# Single-residue replacements in a nanobody against a bacterial polyketide cyclase

The target is a bacterial polyketide cyclase, with the sequence: MPHPVRTLTVNIERSCETVAVFLAEPLNFPAWATGLASGIAPGTQGSGAAPDEWIAEAPQGAVFVRFSPANPFGIADHWVRLPDDTVVYVPLRAMRNGSGTTVALTLFRLPGMDDAQFEADAQWVQRDLAKLKTVLESAAA

The starting nanobody (the binder), numbered sequentially along its chain, is: QVQLQESGGGLVQPGGSLRLSCAASGSISNFITVGWYRQPPGKQREWVATINSEGTTAYADSVKGRFAISRDNAKNTVYLQMNDLKPEDTAVYYCNALLDSSTSWGQGTQVTVSS

All structures here are computed, so every effect on binding is a prediction rather than a measurement.

## CDR contacts with the target's helices

Replacing binder Ser101 with Leu, in CDR3, gives a variant predicted to bind much more weakly than the starting design, which serves as the reference. The backbone of Ser101 hydrogen-bonds to target Thr18, whereas the variant has no reliably modeled complex. A larger, nonpolar side chain may fit poorly this close to the helix.

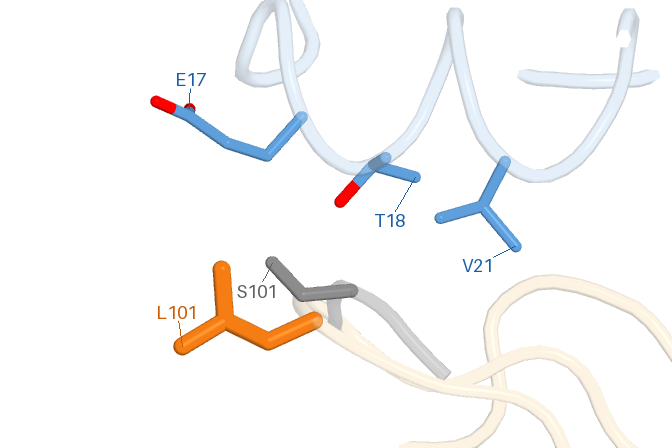
Binder Ser101 to Leu near target Glu17, Thr18 and Val21, with the old side chain gray, the new one orange and target residues blue. Only one of the repeated predictions is pictured each time, with dashes for its possible hydrogen bonds; a bond that most other predictions lack is treated as absent in the text.

With binder Thr33 to Ile, in CDR1, the variant comes out behind in the prediction. Ile keeps threonine's contact with target Val135 and also reaches Phe22. Elsewhere, however, binder Arg45 loses contact with target Leu27, and binder Asp100 loses its hydrogen bond to target Ser15. The extra bulk may shift the nanobody enough to outweigh the local gain.

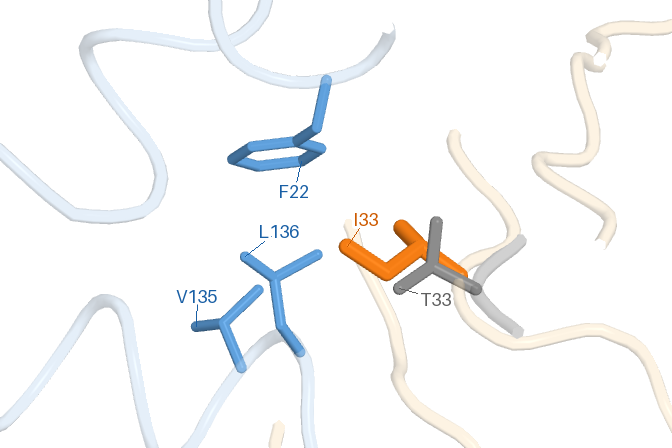
Binder Thr33 to Ile, with target Phe22, Val135 and Leu136.

Binder Asn52 to Asp, in CDR2, is predicted to weaken binding greatly. Asn52 hydrogen-bonds to the target backbone at Thr134 and Glu137, where a helix ends, and the Asp variant cannot be placed with confidence. Exposed carbonyls at a helix end favor a hydrogen-bond donor, so exchanging an amide for a negative carboxylate probably removes what this site needs.

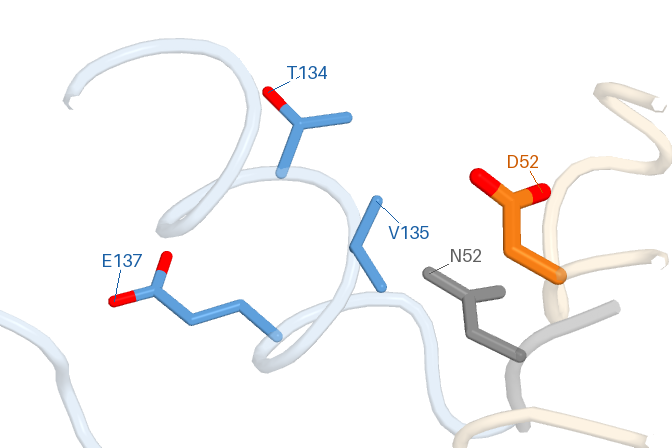
Binder Asn52 to Asp, with target Thr134, Val135 and Glu137.

The variant with binder Ser101 to Tyr falls far behind in the prediction. Its position on the target is uncertain, leaving no dependable counterpart to the backbone hydrogen bond with target Thr18. Together with Leu, this suggests limited room, even for a side chain that keeps a hydroxyl.

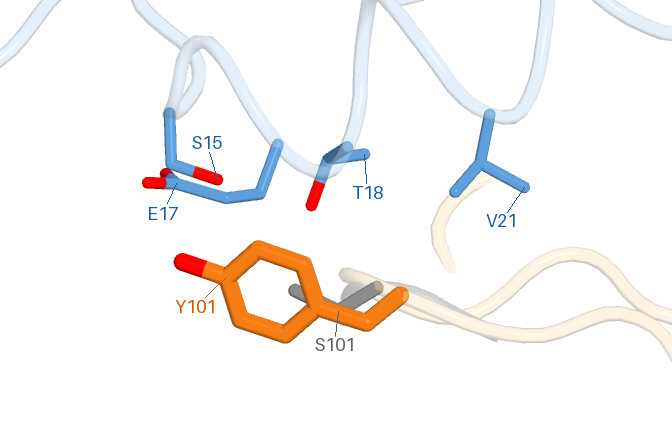
Binder Ser101 to Tyr, overlaid on the reference pose with target Ser15, Glu17, Thr18 and Val21.

Much weaker binding is predicted for binder Leu98 to Tyr, in CDR3. Leucine rests against target Thr18, Val21 and Phe22, a largely nonpolar helix face, while tyrosine yields no trustworthy arrangement. A longer, rigid ring with a polar tip plausibly matches this patch less well than a branched aliphatic group.

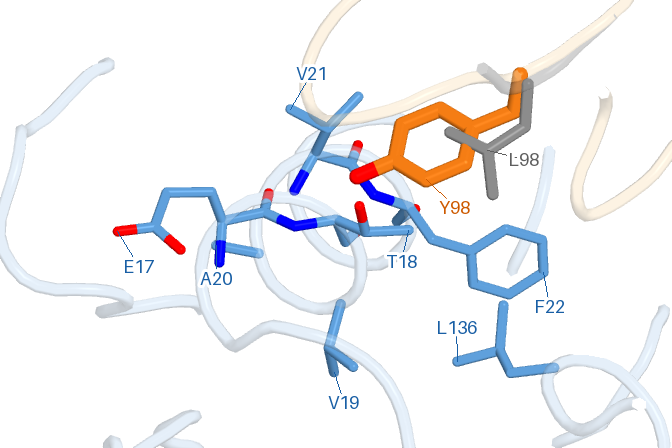
Binder Leu98 to Tyr, overlaid on the reference pose with target Glu17 through Phe22 and Leu136.

Binder Asp100 to Ser, also in CDR3, is predicted to bind more weakly. The aspartate hydrogen-bonds to target Ser15 and Thr18 near the start of a helix, where negative charge is often favorable. The Ser complex is too uncertain to interpret, but a shorter, neutral side chain may be a poorer partner there.

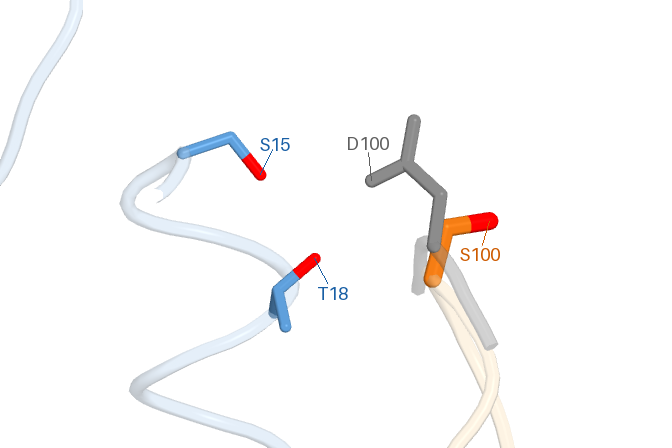
Binder Asp100 to Ser, with target Ser15 and Thr18.

Changing binder Asn52 to His puts the variant far behind in the prediction. No well-defined complex emerges to replace the one in which asparagine bonds to the backbone of target Thr134 and Glu137. Histidine can donate hydrogen bonds, so size and geometry appear to matter as well.

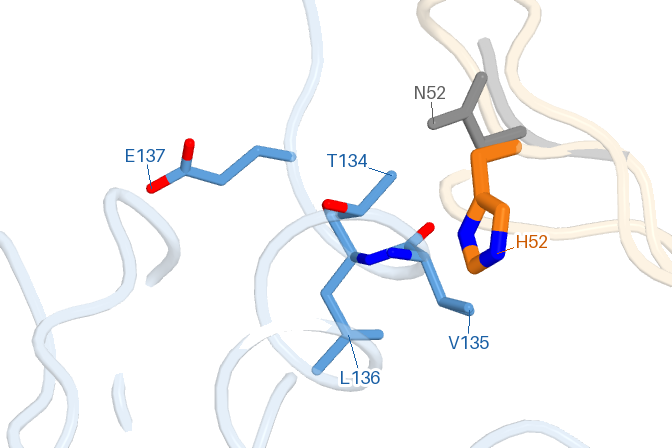
Binder Asn52 to His, overlaid on the reference pose with target Thr134 through Glu137.

Binder Ile32 to Val, in CDR1, is predicted to bind more tightly. Both side chains lie against target Arg14, Thr18 and Leu136, so the contacts do not explain the gain. Valine may simply fit more easily with one less carbon. The Val32 variant becomes the reference.

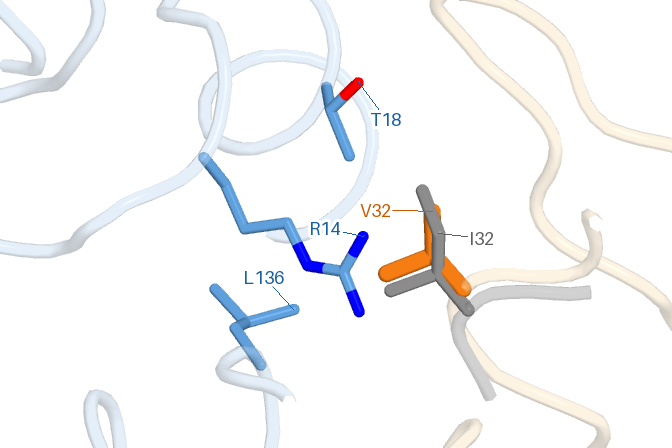
Binder Ile32 to Val, with target Arg14, Thr18 and Leu136.

For binder Ser101 to Pro, the prediction is much weaker binding. In the current reference, Ser101 sits against target Glu17, while the Pro variant has no dependable placement. Proline lacks a backbone NH and restricts the loop's shape. Like Leu and Tyr, it may disturb a close approach that small, polar serine permits.

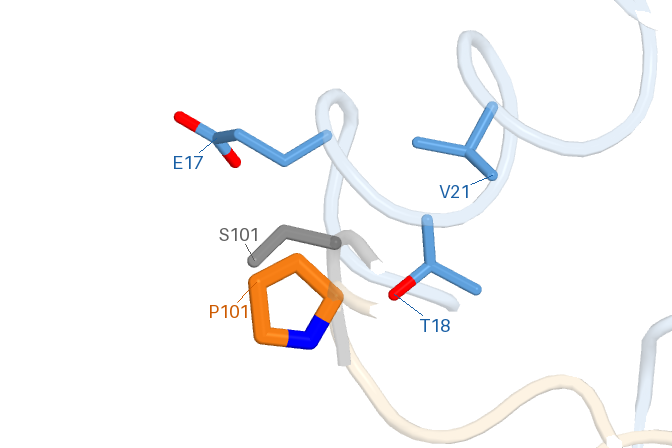
Binder Ser101 to Pro, with target Glu17, Thr18 and Val21.

## CDR2 beside the target's C-terminal segment

Binder Glu54 to Gly comes out far ahead in the prediction. Glutamate contacts target Ser138 and Ala139, whereas glycine only grazes Ser138. Across the interface, the backbone of binder Asp100 gains hydrogen bonding with target Thr18, including its backbone. Removing a long acidic side chain near target Glu137, or making the CDR2 turn more flexible, may let the nanobody settle better. The reference now carries Val32 and Gly54.

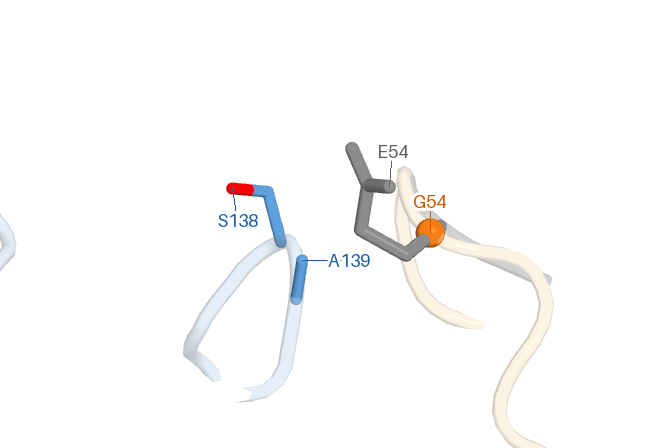
Binder Glu54 to Gly, with target Ser138 and Ala139.

With binder Asn52 to Ile, predicted binding is far weaker. In this reference, the asparagine bonds to the backbone of target Val135 as well as Thr134 and Glu137. The Ile complex is unresolved, consistent with a hydrocarbon side chain being unable to satisfy these polar groups.

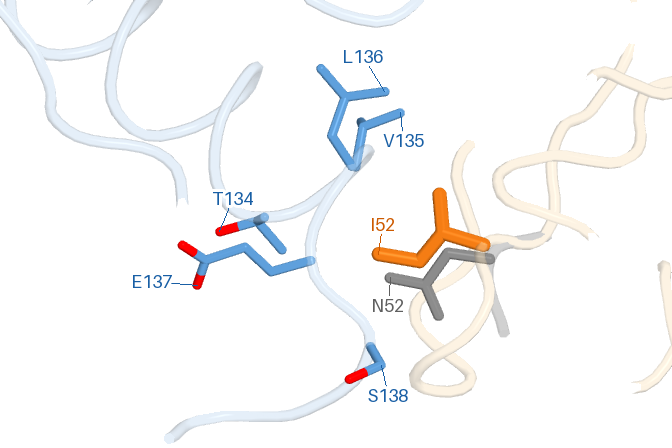
Binder Asn52 to Ile, overlaid on the reference pose with target Thr134 through Ser138.

## CDR3 at the Val21 helix face

Binder Thr103 to Tyr lands far behind in the prediction. Threonine makes only a glancing contact with target Val21, and the variant gives no credible binding arrangement. The ring may crowd the helix or alter CDR3, so a light contact need not mean there is space to fill.

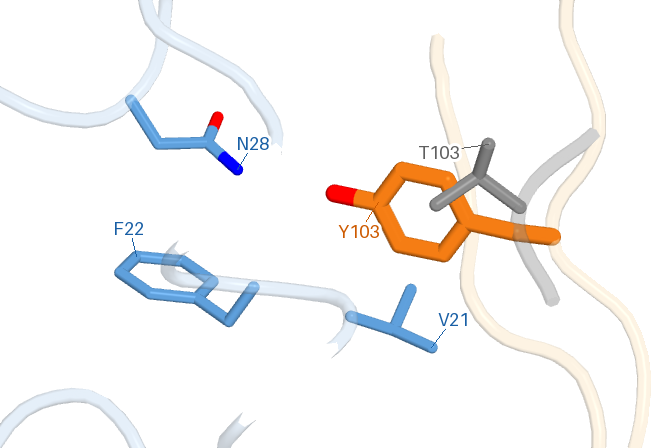
Binder Thr103 to Tyr, overlaid on the reference pose with target Val21, Phe22 and Asn28.

A variant with binder Leu98 to Asp is predicted to bind much more weakly. Leucine's packing against target Thr18, Val21 and Phe22 gives way to an uncertain complex. Burying a charge on this surface is probably costly. With the Tyr result, this suggests that the site favors both leucine's shape and its nonpolar character.

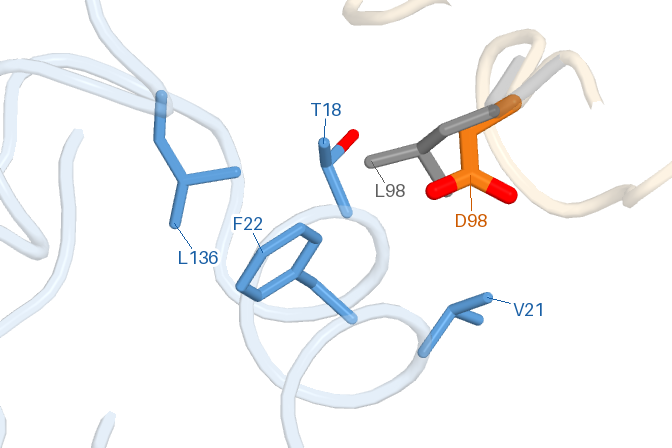
Binder Leu98 to Asp, overlaid on the reference pose with target Thr18, Val21, Phe22 and Leu136.

## CDR2 around Val135 and CDR3 beside Glu17

Tighter binding is predicted for binder Ala58 to Val, in CDR2. Alanine just brushes target Ala31, while valine packs against both Ala31 and Val135. The added methyl groups appear to fill a small nonpolar gap between two target helices. Val58 joins Val32 and Gly54 in the reference.

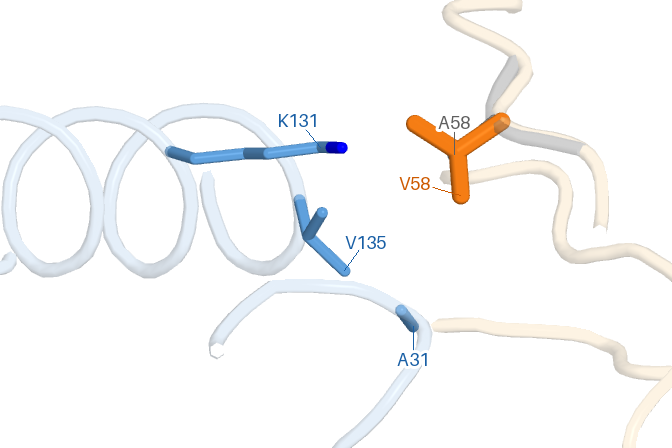
Binder Ala58 to Val, with target Ala31, Lys131 and Val135.

Binder Asn52 to Tyr comes out far behind in the prediction. The reference bonds through this residue to the backbone of target Thr134, Val135 and Glu137, but the variant cannot be positioned reliably. Asp, His, Ile and Tyr all fare poorly, which points to a need for a compact, neutral hydrogen-bond donor.

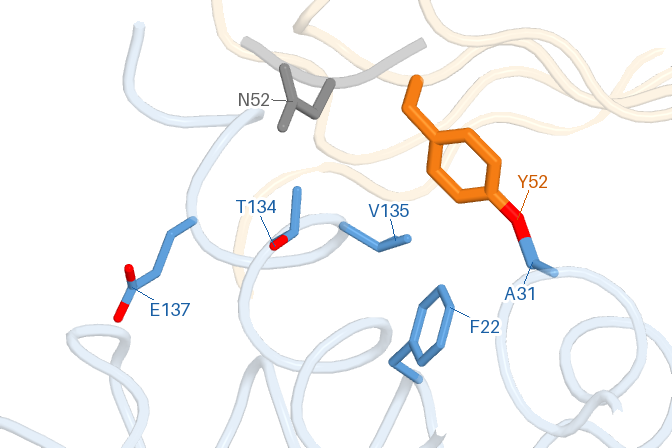
Binder Asn52 to Tyr, with target Phe22, Ala31, Thr134, Val135 and Glu137.

Binder Ser101 to Pro, now combined with Gly54 and Val58, is again predicted to bind much more weakly. Serine still contacts target Glu17, and the proline complex remains poorly defined. The changes in CDR2 apparently do not make this part of CDR3 more tolerant.

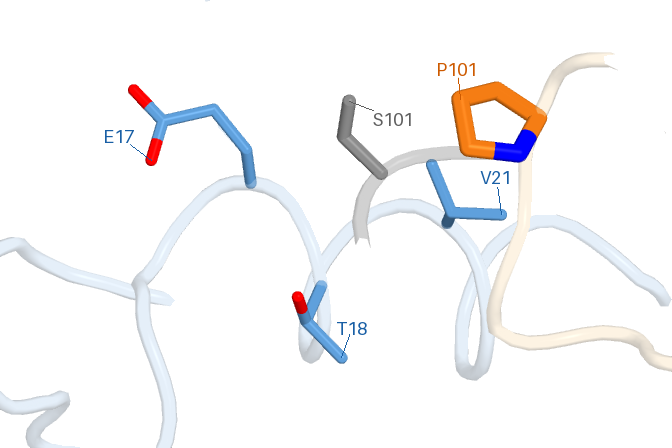
Binder Ser101 to Pro, overlaid on the reference pose with target Glu17, Thr18 and Val21.

## The complex and the target's preferences

The best design combines Ile32 to Val, Glu54 to Gly and Ala58 to Val. It has a confidently modeled interface and is predicted to bind much more tightly than the starting nanobody.

Its sequence is: QVQLQESGGGLVQPGGSLRLSCAASGSISNFVTVGWYRQPPGKQREWVATINSGGTTVYADSVKGRFAISRDNAKNTVYLQMNDLKPEDTAVYYCNALLDSSTSWGQGTQVTVSS

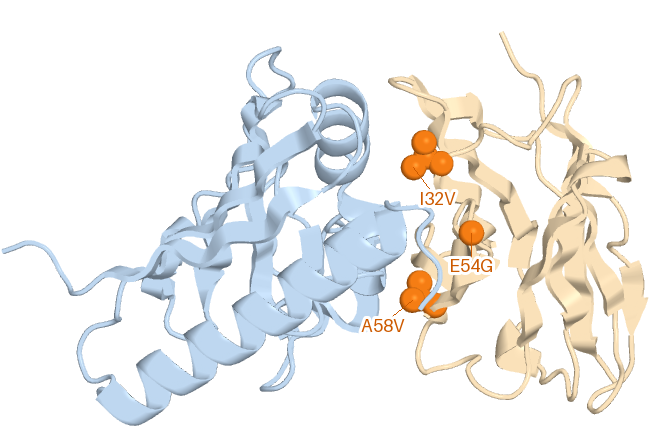
The whole final complex, with the target pale blue, the binder pale orange and side chains that differ from the start as orange spheres.

The predictions favor modestly sized aliphatic side chains on this target's nonpolar patches. Binder Leu98 covers target Thr18, Val21 and Phe22, binder Val32 meets target Arg14, Thr18 and Leu136, and binder Val58 bridges target Ala31 and Val135.

Among polar positions, they favor binder Asn52 against the target backbone at Thr134, Val135 and Glu137, and binder Asp100 and Ser101 beside the helix bearing target Glu17 and Thr18. Binder position 54 does better as glycine than as glutamate, despite touching the target less.

Other modeled contacts come from positions that were not varied, so their preferences are untested. Binder Ser53 hydrogen-bonds to target Arg14. In the framework, Tyr37 and Arg45 contact target Leu27, Tyr37 also bonds to target Asn28, Trp47 covers target Pro30 and Ala31, and Gln44 lies along target Ala41, Pro42 and Thr44.

On the binder, the predictions argue against larger side chains at positions 33, 101 and 103, proline at 101, serine at 100, a charge or aromatic ring at 98, and each tested alternative to Asn52. They favor a close fit that preserves the hydrogen bonds at the helix ends, with bulk added only where a nonpolar gap can take it.